Q: How can a binder grip a surface that is greasy and charged at once? The target here, a DUF3224 domain-containing protein from Maritalea, offers the aromatic residues Phe10, Trp12, Tyr51 and Trp84 on its strands. Among and around them lie acids (Asp13, Glu14, Glu34, Asp87) and lysines (Lys25, Lys119). A binder must cover the first group without leaving the second unanswered. Numbering runs sequentially along each chain.
The target sequence is: MKLSGTYTHFAWDETVVKQINDQQKLSEALVKEEFDGDLKGSASIKMQIFYCEEGTAQYHGFRLFNGTLKGEQGTLTILETGTWTKDKATTNWQIVEGSGTGAFEGATGNGGYEAGHTKQVDWHLELTR
The starting binder, a nanobody, is: QVQLVESGGGLVQPGGSLRLSCAASGIIGMIQGMGWYRQAPGKQRELVARSLYGSLTSYADSVKGRFTISRDNDKSTVYLQMNSLKPEDTAVYYCNIDWYNNNTKKVEDSWGQGTQVTVSS

Here is the predicted structure of the unmutated complex.
Amino acid sequence: MKLSGTYTHFAWDETVVKQINDQQKLSEALVKEEFDGDLKGSASIKMQIFYCEEGTAQYHGFRLFNGTLKGEQGTLTILETGTWTKDKATTNWQIVEGSGTGAFEGATGNGGYEAGHTKQVDWHLELTR
Amino acid sequence: QVQLVESGGGLVQPGGSLRLSCAASGIIGMIQGMGWYRQAPGKQRELVARSLYGSLTSYADSVKGRFTISRDNDKSTVYLQMNSLKPEDTAVYYCNIDWYNNNTKKVEDSWGQGTQVTVSS
């Protein structure tokens, strides 16, 4: 099934793990998110962010979603990987197989988003169960 | 209510420096982005510099290498260090934030009143 919706961040707690030079560093972030659309609820993502050149970064993390799939309750874990270049995020999502509960039992699939300096992120997810 | 208080503008000679500050208060939520825009008479407001989530920065091409944005998240304050100022930098500089409002559950924009920067001999 093809799913779509939005999310926005409502908490962002980032800590520098290692400063390499004036431009380059590794950070860890815990980010809390509110989802709407075909997935409605909240998520937390723990990610690592590597800042390379000015205005660029690469990141990965596990997003723990808790909410509804079109009104049916469950939980789901999504692996996120992506890049930030020229004020734009390009992100891939992969459902962690075996992570789904309730509405997400047996779920697999992929998705992602592209987002700039927007107030909310428009995401897509193709889910199979 | 959200308030943005800008300071640090003024009159400066070409090649001089100024440091702008903008302190945000009254935020019940999370500040996502903080930045500076400018508007010269008869021109459109343009982005000068922006800091997103504290670590991602972007600059207008015309100010790269001369201006540096920084922020202090504990003080909800953004700074713009402006070096090697040119007459073309003369404008009103506006502080802008976007922030997640815990009460409305929406991201909102807030703007300062502006501070004048004048670069002339």
């Amino acid at each position: 099934m093809k799913l779509s919706g939005t999310y926005t961040h409502f908490a962002w707690d980032e800590t520098v793990v290692k400063q390499i030079n004036d431009q380059q560093k590794l950070s860890e972030a815990l980010v809390k998110e509110e989802f709407d659309g075909d997935l409605k609820g909240s998520a937390s993502i723990k990610m690592q962010i590597f800042y390379c050149e000015e205005g660029t970064a690469q990141y990965h993390g596990f997003r723990l979603f808790n909410g509804t799939l079109k009104g049916e309750q469950g939980t789901l874990t999504i692996l996120e990987t992506g890049t930030w270049t020229k004020d734009k995020a390009t992100t891939n999502w992969q459902i962690v197989e075996g992570s789904g509960t309730g509405a997400f039992e047996g779920a697999t699939g992929n998705g992602g988003y592209e987002a700039g300096h927007t107030k909310q992120v428009d995401w897509h997810l193709e889910l199979t169960r | 209510q959200v308030q943005l208080v800008e300071s640090g503008g003024g009159l400066v000679q070409p090649g001089g420096s100024l440091r702008l500050s903008c302190a945000a208060s009254g935020i019940i939520g999370m500040i996502q982005g903080m930045g500076w825009y400018r508007q010269a008479p008869g021109k459109q407001r343009e982005l000068v510099a922006r800091s997103l989530y504290g670590s991602l920065t972007s600059y207008a091409d015309s100010v790269k290498g001369r201006f540096t944005i920084s922020r202090d998240n504990d003080k909800s304050t953004v700074y713009l260090q402006m070096n090697s100022l040119k007459p073309e930098d003369t404008a009103v500089y506006y502080c802008n934030i976007d922030w997640y409002n815990n009460n409305t559950k929406k991201v909102e924009d807030s703007w300062g009143q502006g501070t004048q920067v004048t670069v002339s001999s």
What does it already do at this site?

A: In its modelled complex, all three binding loops take part. In CDR1, Met30 lies over target His9, Phe10, Ala11 and Trp12, while Gln32 hydrogen-bonds to Thr8 and the backbone of His9. In CDR2, Leu52 and Leu56 cover target Trp84, and Ser58 hydrogen-bonds to Asp87. In CDR3, Tyr100 sits near Thr8, Phe10 and Glu34, and Asp109 forms a salt bridge with Lys119. Structures and effects alike are computed: each effect comes from a structure prediction model's score of the interface, and no experiment has confirmed it.

Q: The first variant combines three swaps: Tyr53 to His, Leu56 to Met and Asp109 to Leu. Tyr53 hydrogen-bonds to target His9 and rests on His9 and Trp12; Leu56 rests on Tyr51 and Trp84; Asp109 holds Lys119. What happens?

A: Predicted binding is essentially unchanged, so the start remains the running best. His53 keeps all of Tyr53's contacts. Met56 stays on target Trp84 but trades Tyr51 for Ile49 and Tyr59. Leu109 finds no lasting partner, as expected when an uncharged side chain replaces the acid facing Lys119. The three effects can't be separated.

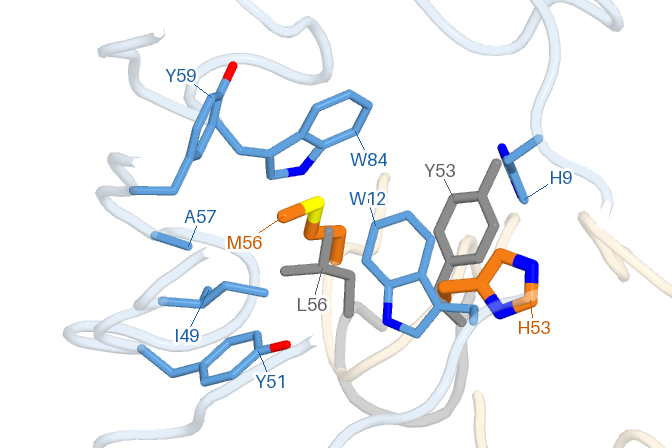
Close-up of Tyr53 to His and Leu56 to Met, with old side chains gray, new ones orange and target residues blue, including His9, Trp12, Tyr51 and Trp84. Throughout, dashed lines are the polar contacts of just the one model drawn; the text goes by what most predictions agree on, which may be fewer bonds.

Q: Next is Ser55 to Tyr, alone, in CDR2. Ser55 hydrogen-bonds to target Lys25 and touches Tyr51. Does a much larger aromatic side chain help?

A: Yes, there is a clear predicted gain, and this variant becomes the running best. Tyr55 gives up the hydrogen bond but spreads over target Glu14, Val16, Lys25 and Tyr51. The likely reason is size: a broad ring covers surface that serine can't reach.

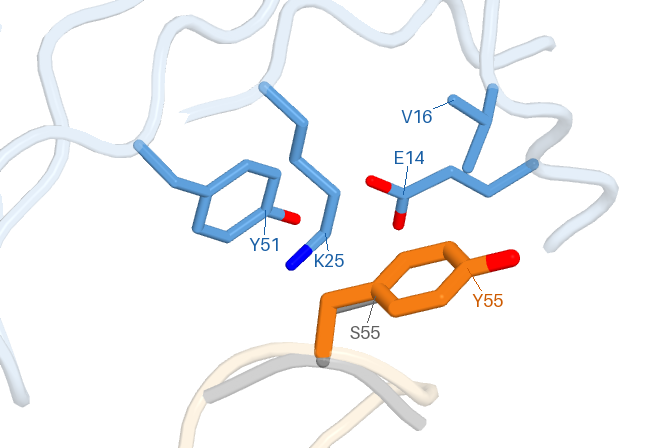
Close-up of Ser55 to Tyr beside target Glu14, Val16, Lys25 and Tyr51.

Q: In CDR1, the swap is Gln32 to Arg. Gln32 hydrogen-bonds to target Thr8 and to the backbone of His9. What does a longer, positively charged side chain do, with Lys119 close by?

A: It is predicted to boost binding, again clearly, and it is carried forward. Arg32 leaves Thr8 and His9, hydrogen-bonds to the backbone of target Thr118 and Lys119, and lies along Lys119. Binder Asp98 also gains a hydrogen bond to His117. Arginine's length and several N–H groups probably let it reach backbone that glutamine doesn't, which may outweigh the like charge of Lys119.

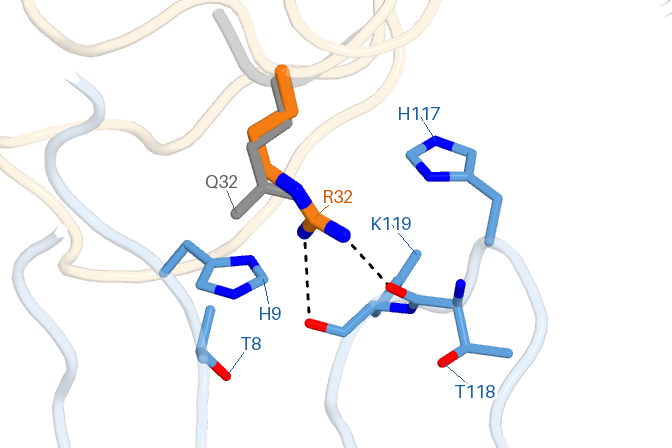
Close-up of Gln32 to Arg near target Thr8, His9, His117, Thr118 and Lys119.

Q: Asp98 to Glu then keeps the charge in CDR3 but lengthens the side chain. Asp98 hydrogen-bonds to target His117. Is the extra length useful?

A: There is no meaningful predicted change, and the running best stands. Glu98 keeps the hydrogen bond and also rests against His117, while Arg32 loses its hydrogen bond to the backbone of Lys119. With the same acidic group doing the same job, a similar result is unsurprising.

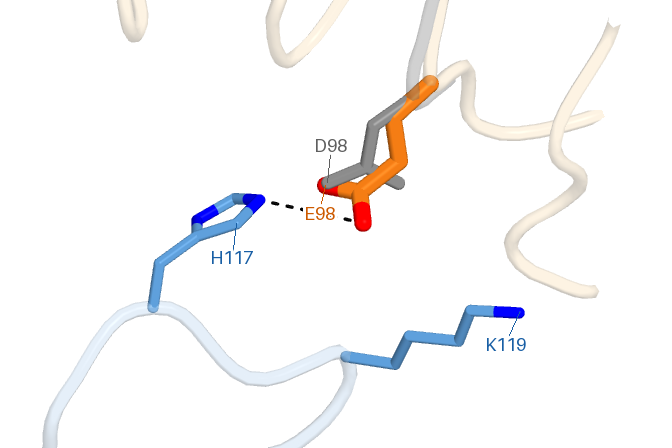
Close-up of Asp98 to Glu near target His117 and Lys119.

Q: The next variant carries Met30 to Arg, Tyr53 to Ala and Tyr100 to Trp. Met30 covers target His9, Phe10, Ala11 and Trp12; Tyr53 hydrogen-bonds to His9 and rests on His9 and Trp12; Tyr100 touches Thr8 and Phe10 and hydrogen-bonds to Glu34. How does the trio fare?

A: Predicted binding is stronger, and the trio joins the running best. Arg30 forms a salt bridge with target Asp13, hydrogen-bonds to the backbone of Trp12 and touches Ala11. Ala53 keeps only Trp12. Trp100 lies against Thr8, Phe10 and Glu34. Arg32 now hydrogen-bonds to Thr8 and to the backbone of His9 and Lys119, though contacts from Arg50 and Asp98 to His117 disappear. Pairing a positive charge with Asp13 probably helps, but no swap can claim the gain alone.

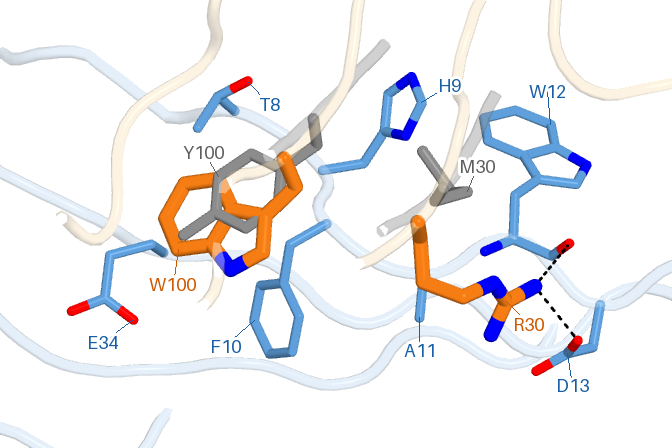
Close-up of Met30 to Arg and Tyr100 to Trp around target Thr8, His9, Phe10, Ala11, Trp12, Asp13 and Glu34.

Q: Now Gly54 to Glu in CDR2. Gly54 has only faint contact with target Trp12, Glu14 and Tyr51. Can an acid use that space?

A: Here there is a predicted loss, so the swap is dropped. Glu54 makes only slight contact with target Glu14, Arg32 loses its hydrogen bond to Thr8, and Tyr55 loses a backbone hydrogen bond to Tyr51. Two negative charges close together are a plausible cause.

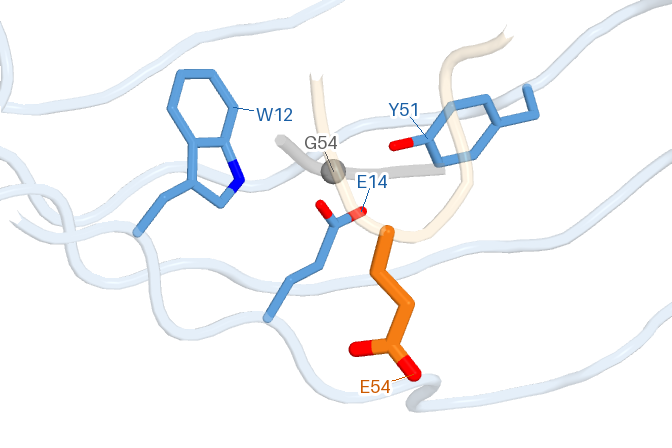
Close-up of Gly54 to Glu near target Trp12, Glu14 and Tyr51.

Q: Arg32 to Lys keeps the positive charge. Arg32 hydrogen-bonds to target Thr8, His9 and the backbone of His9 and Lys119, and rests on His9. Is charge enough?

A: Not according to the model: predicted binding is weaker, and arginine stays. Lys32 retains the contacts with Thr8 and His9 but loses the hydrogen bond to the backbone of Lys119. Lysine's single amine offers fewer hydrogen bonds than arginine's larger group, which may explain the difference.

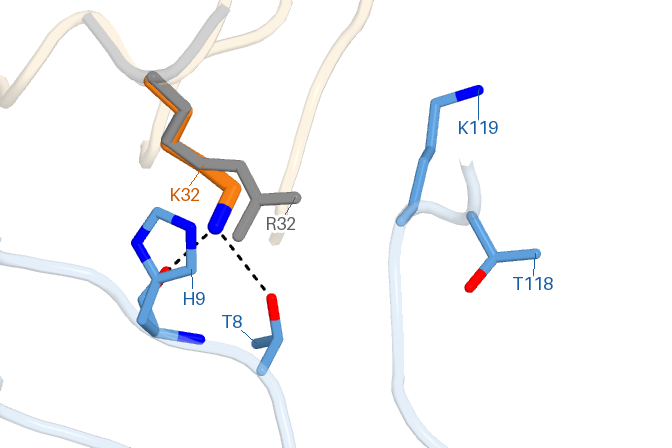
Close-up of Arg32 to Lys near target Thr8, His9, Thr118 and Lys119.

Q: At the same position, what about Arg32 to Pro, which puts a rigid, uncharged residue where those hydrogen bonds are made?

A: The predicted loss is large, and the swap is rejected. The model no longer settles on a reliable placement, so there are no new contacts to interpret. Proline can't make arginine's side-chain hydrogen bonds, and its rigidity may also disturb the loop.

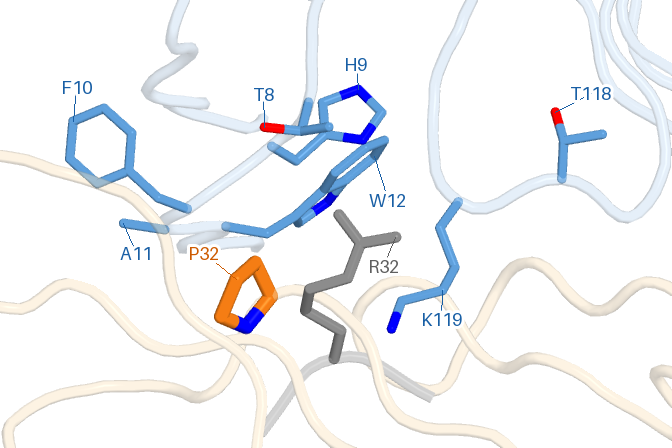
Close-up of Arg32 to Pro near target Thr8, His9, Phe10, Ala11, Trp12, Thr118 and Lys119.

Q: Another trio: Ala53 to His, Leu56 to Val and Val107 to Leu. Ala53 touches target Trp12, Leu56 covers Tyr51 and Trp84, and Val107 touches Thr8 and Lys119. What is the combined effect?

A: Together they are predicted to diminish binding severely, and the running best is kept. His53 gains a hydrogen bond to target His9 and rests on His9 and Trp12, and Leu107 keeps Val107's contacts. Val56, however, only grazes His117, and Leu52 loses Trp84 and His117. Valine's shorter side chain may leave the aromatic patch uncovered, though the variant doesn't isolate it.

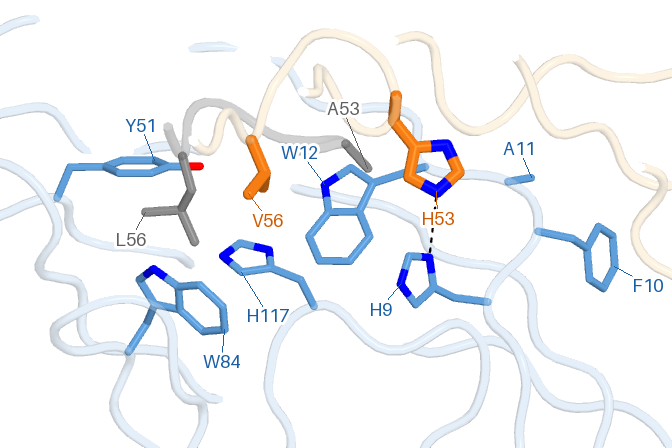
Close-up of Ala53 to His and Leu56 to Val near target His9, Phe10, Ala11, Trp12, Tyr51, Trp84 and His117.

Q: The next three are Arg32 to Tyr, Trp100 to Thr and Val107 to Glu. They replace the CDR1 hydrogen-bonding arginine, the tryptophan on target Thr8, Phe10 and Glu34, and the valine on Thr8 and Lys119. Does the interface tolerate this?

A: Predicted binding is far weaker, and none of the three is kept. No dependable pose emerges, so the contacts can't show which swap matters most. Losing arginine's charge and tryptophan's broad aromatic surface together is a reasonable suspect.

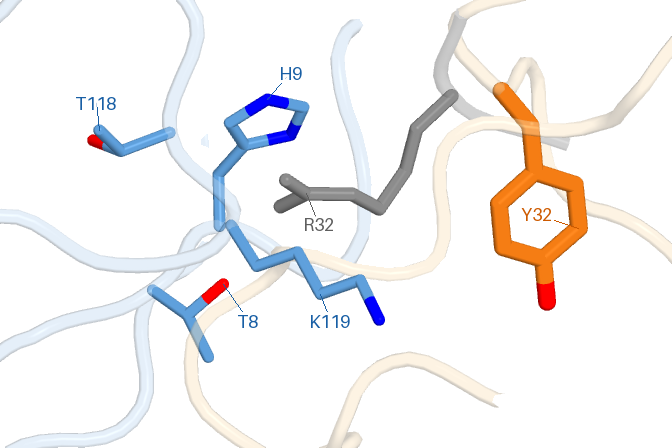
Close-up of Arg32 to Tyr, laid onto the earlier design's pose, near target Thr8, His9, Thr118 and Lys119.

Q: CDR2 then takes Gly54 to Asp, Leu56 to Lys and Ser58 to Leu. Gly54 is barely in contact, Leu56 covers target Tyr51 and Trp84, and Ser58 hydrogen-bonds to Asp87. What follows?

A: A steep predicted loss follows, and the running best is unchanged. Again the model gives no placement worth reading in detail. The set puts an acid near target Glu14, a charge on an aromatic patch and a greasy side chain opposite Asp87; any of these mismatches could contribute.

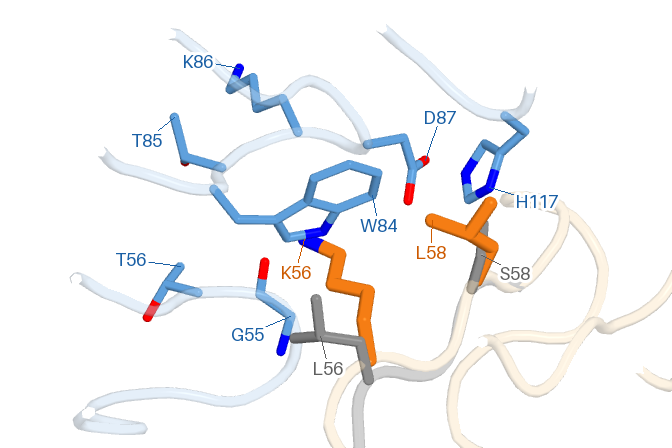
Close-up of Leu56 to Lys and Ser58 to Leu, laid onto the earlier design's pose, near target Gly55, Thr56, Trp84, Thr85, Lys86, Asp87 and His117.

Q: Leu56 to Gly tests that position by itself, removing the side chain that covers target Tyr51 and Trp84. How much depends on it?

A: A great deal, by this prediction: the loss is large, and leucine stays. Gly56 holds nothing on the target and the whole pose shifts. Tyr55 moves onto Trp84 but leaves Glu14, Leu52 loses Trp84, and Arg32 loses its hydrogen bond to Thr8. Without a side chain, glycine can't fill the greasy contact.

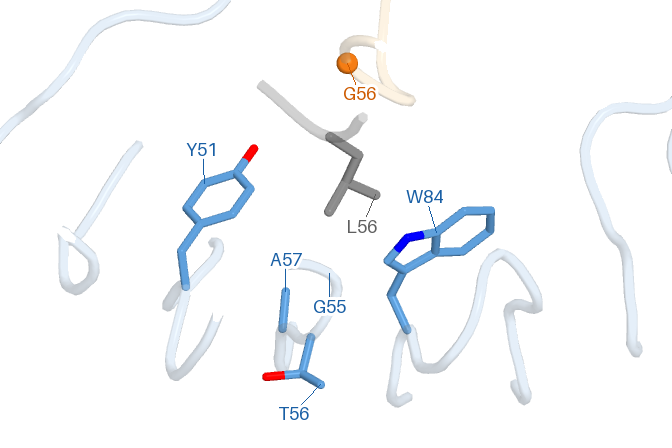
Close-up of Leu56 to Gly near target Tyr51, Gly55, Thr56, Ala57 and Trp84.

Q: Gly54 to Ser adds a small, uncharged polar group where glycine only skims target Trp12, Glu14 and Tyr51. What does it do?

A: It brings a predicted gain, and this variant is the new running best. Ser54 rests on target Trp12, and neighbouring Leu56 adds contacts with Gly55 and Thr56. A modest side chain probably fills some space without bringing a negative charge toward Glu14.

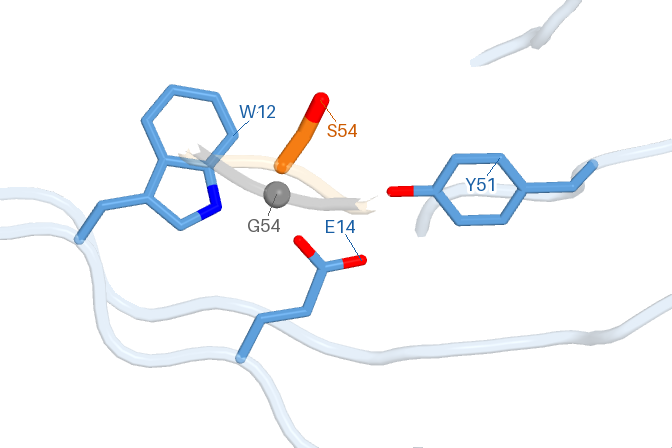
Close-up of Gly54 to Ser near target Trp12, Glu14 and Tyr51.

Q: Three more come together: Tyr55 to Met, Trp100 to Gln and Lys105 to Arg. Tyr55 covers target Glu14, Val16, Lys25 and Tyr51; Trp100 covers Thr8, Phe10 and Glu34; Lys105 has no stable contact. Where does this lead?

A: It leads to a large predicted loss, and all three are discarded. Met55 keeps Tyr55's contacts and Arg105 gains a salt bridge with target Glu34, but Gln100 touches only Phe10. Arg30 and Arg32 each lose a hydrogen bond as well. The smaller, non-aromatic Gln100 may be a weak point, but the swaps aren't separated.

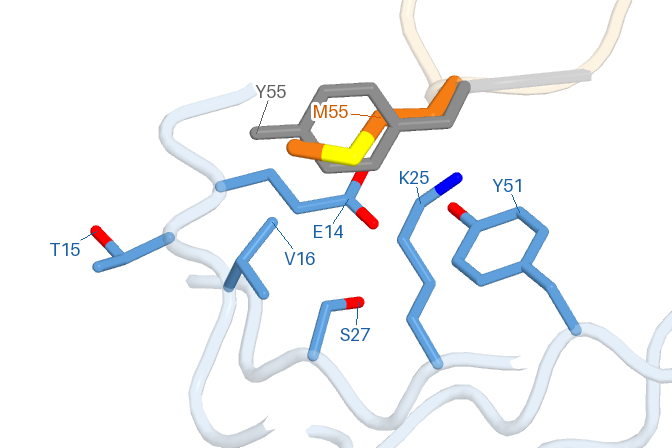
Close-up of Tyr55 to Met near target Glu14, Thr15, Val16, Lys25, Ser27 and Tyr51.

Q: What of Leu56 to Lys, Trp100 to Ile and Val107 to Ala? Leu56 now covers target Tyr51, Gly55, Thr56 and Trp84, while Trp100 and Val107 both touch Thr8.

A: Predicted binding drops sharply, and the running best holds. With no trustworthy pose, the blame can't be divided. A charged lysine suits the aromatic patch poorly, and isoleucine lacks tryptophan's aromatic breadth.

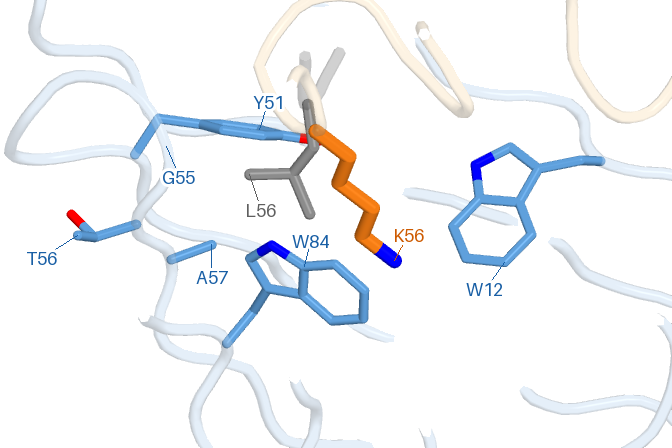
Close-up of Leu56 to Lys, laid onto the earlier design's pose, near target Trp12, Tyr51, Gly55, Thr56, Ala57 and Trp84.

Q: Leu56 to Ala, alone, stays greasy but is much smaller. Can it stand in for leucine over those same four target residues?

A: The model says no: there is another large predicted loss, and leucine remains. Ala56 touches only target Trp84, and the pose shifts. Tyr55 picks up Trp12, Ile49 and Ala57 but leaves Glu14, while Leu52 loses Trp84. Alanine is probably too small to fill the space.

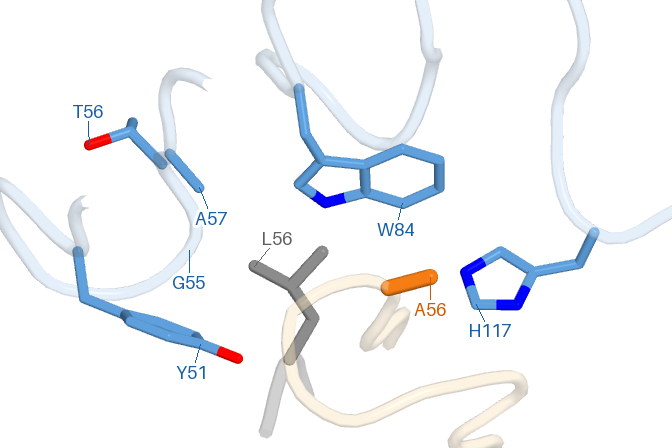
Close-up of Leu56 to Ala near target Tyr51, Gly55, Thr56, Ala57, Trp84 and His117.

Q: And Arg32 to Val, which puts a short, greasy side chain where arginine hydrogen-bonds to target Thr8 and the backbone of His9 and Lys119?

A: This is predicted to diminish binding greatly, and arginine is retained. The model finds no convincing pose. Valine has no side-chain group to make those hydrogen bonds, which fits the result.

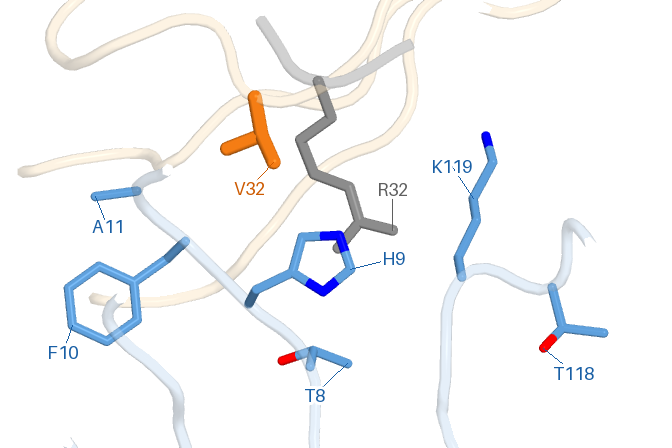
Close-up of Arg32 to Val near target Thr8, His9, Phe10, Ala11, Thr118 and Lys119.

Q: Which design stands at the end, and what does this target want from a binder?

A: The best is the Gly54 to Ser variant, which also carries Met30 to Arg, Gln32 to Arg, Tyr53 to Ala, Ser55 to Tyr and Tyr100 to Trp. Its predicted binding is far stronger than the start's.
The final binder sequence is: QVQLVESGGGLVQPGGSLRLSCAASGIIGRIRGMGWYRQAPGKQRELVARSLASYLTSYADSVKGRFTISRDNDKSTVYLQMNSLKPEDTAVYYCNIDWWNNNTKKVEDSWGQGTQVTVSS

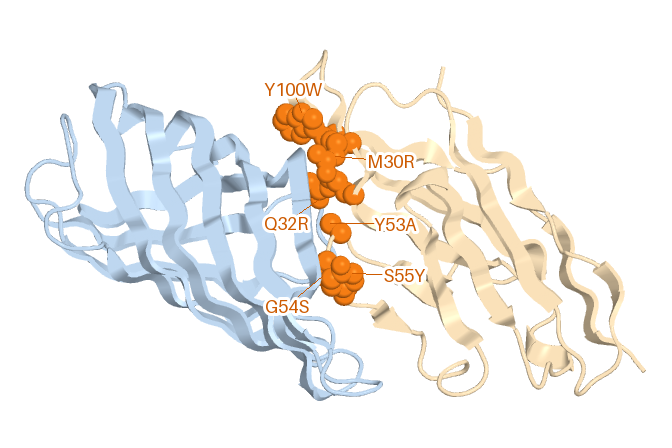
The whole final complex, target pale blue and binder pale orange, with side chains that differ from the start shown as orange spheres.

Q: So what should a designer take from it?

A: The predictions favor a greasy anchor flanked by well-placed polar and charged groups. Position 56 needs leucine's bulk over target Tyr51 and Trp84: glycine and alanine each fail alone, and valine and lysine appear only in losing sets. Methionine is tolerated in one mixed set. Position 32 favors arginine, which reaches Thr8 and the backbone of His9 and Lys119. Lysine is weaker, and proline and valine are much worse.

At position 55, a large aromatic side chain beats serine; methionine is untested alone. Position 54 favors small, uncharged serine, while glutamate near target Glu14 is best avoided and aspartate looks doubtful. Arginine at 30, facing Asp13, and tryptophan at 100, over Phe10, belong to a winning set, so their separate worth is unproven. Every replacement of that tryptophan sits in a losing set.

Ser58 opposite Asp87 and Asp109 opposite Lys119 make sensible polar pairs, though neither is tested alone. Position 53 is unresolved: alanine arrives in a winning set, and histidine appears in one neutral and one losing set. Above all, the predictions advise against shrinking or charging the residue at 56, or giving up arginine's hydrogen bonds at 32.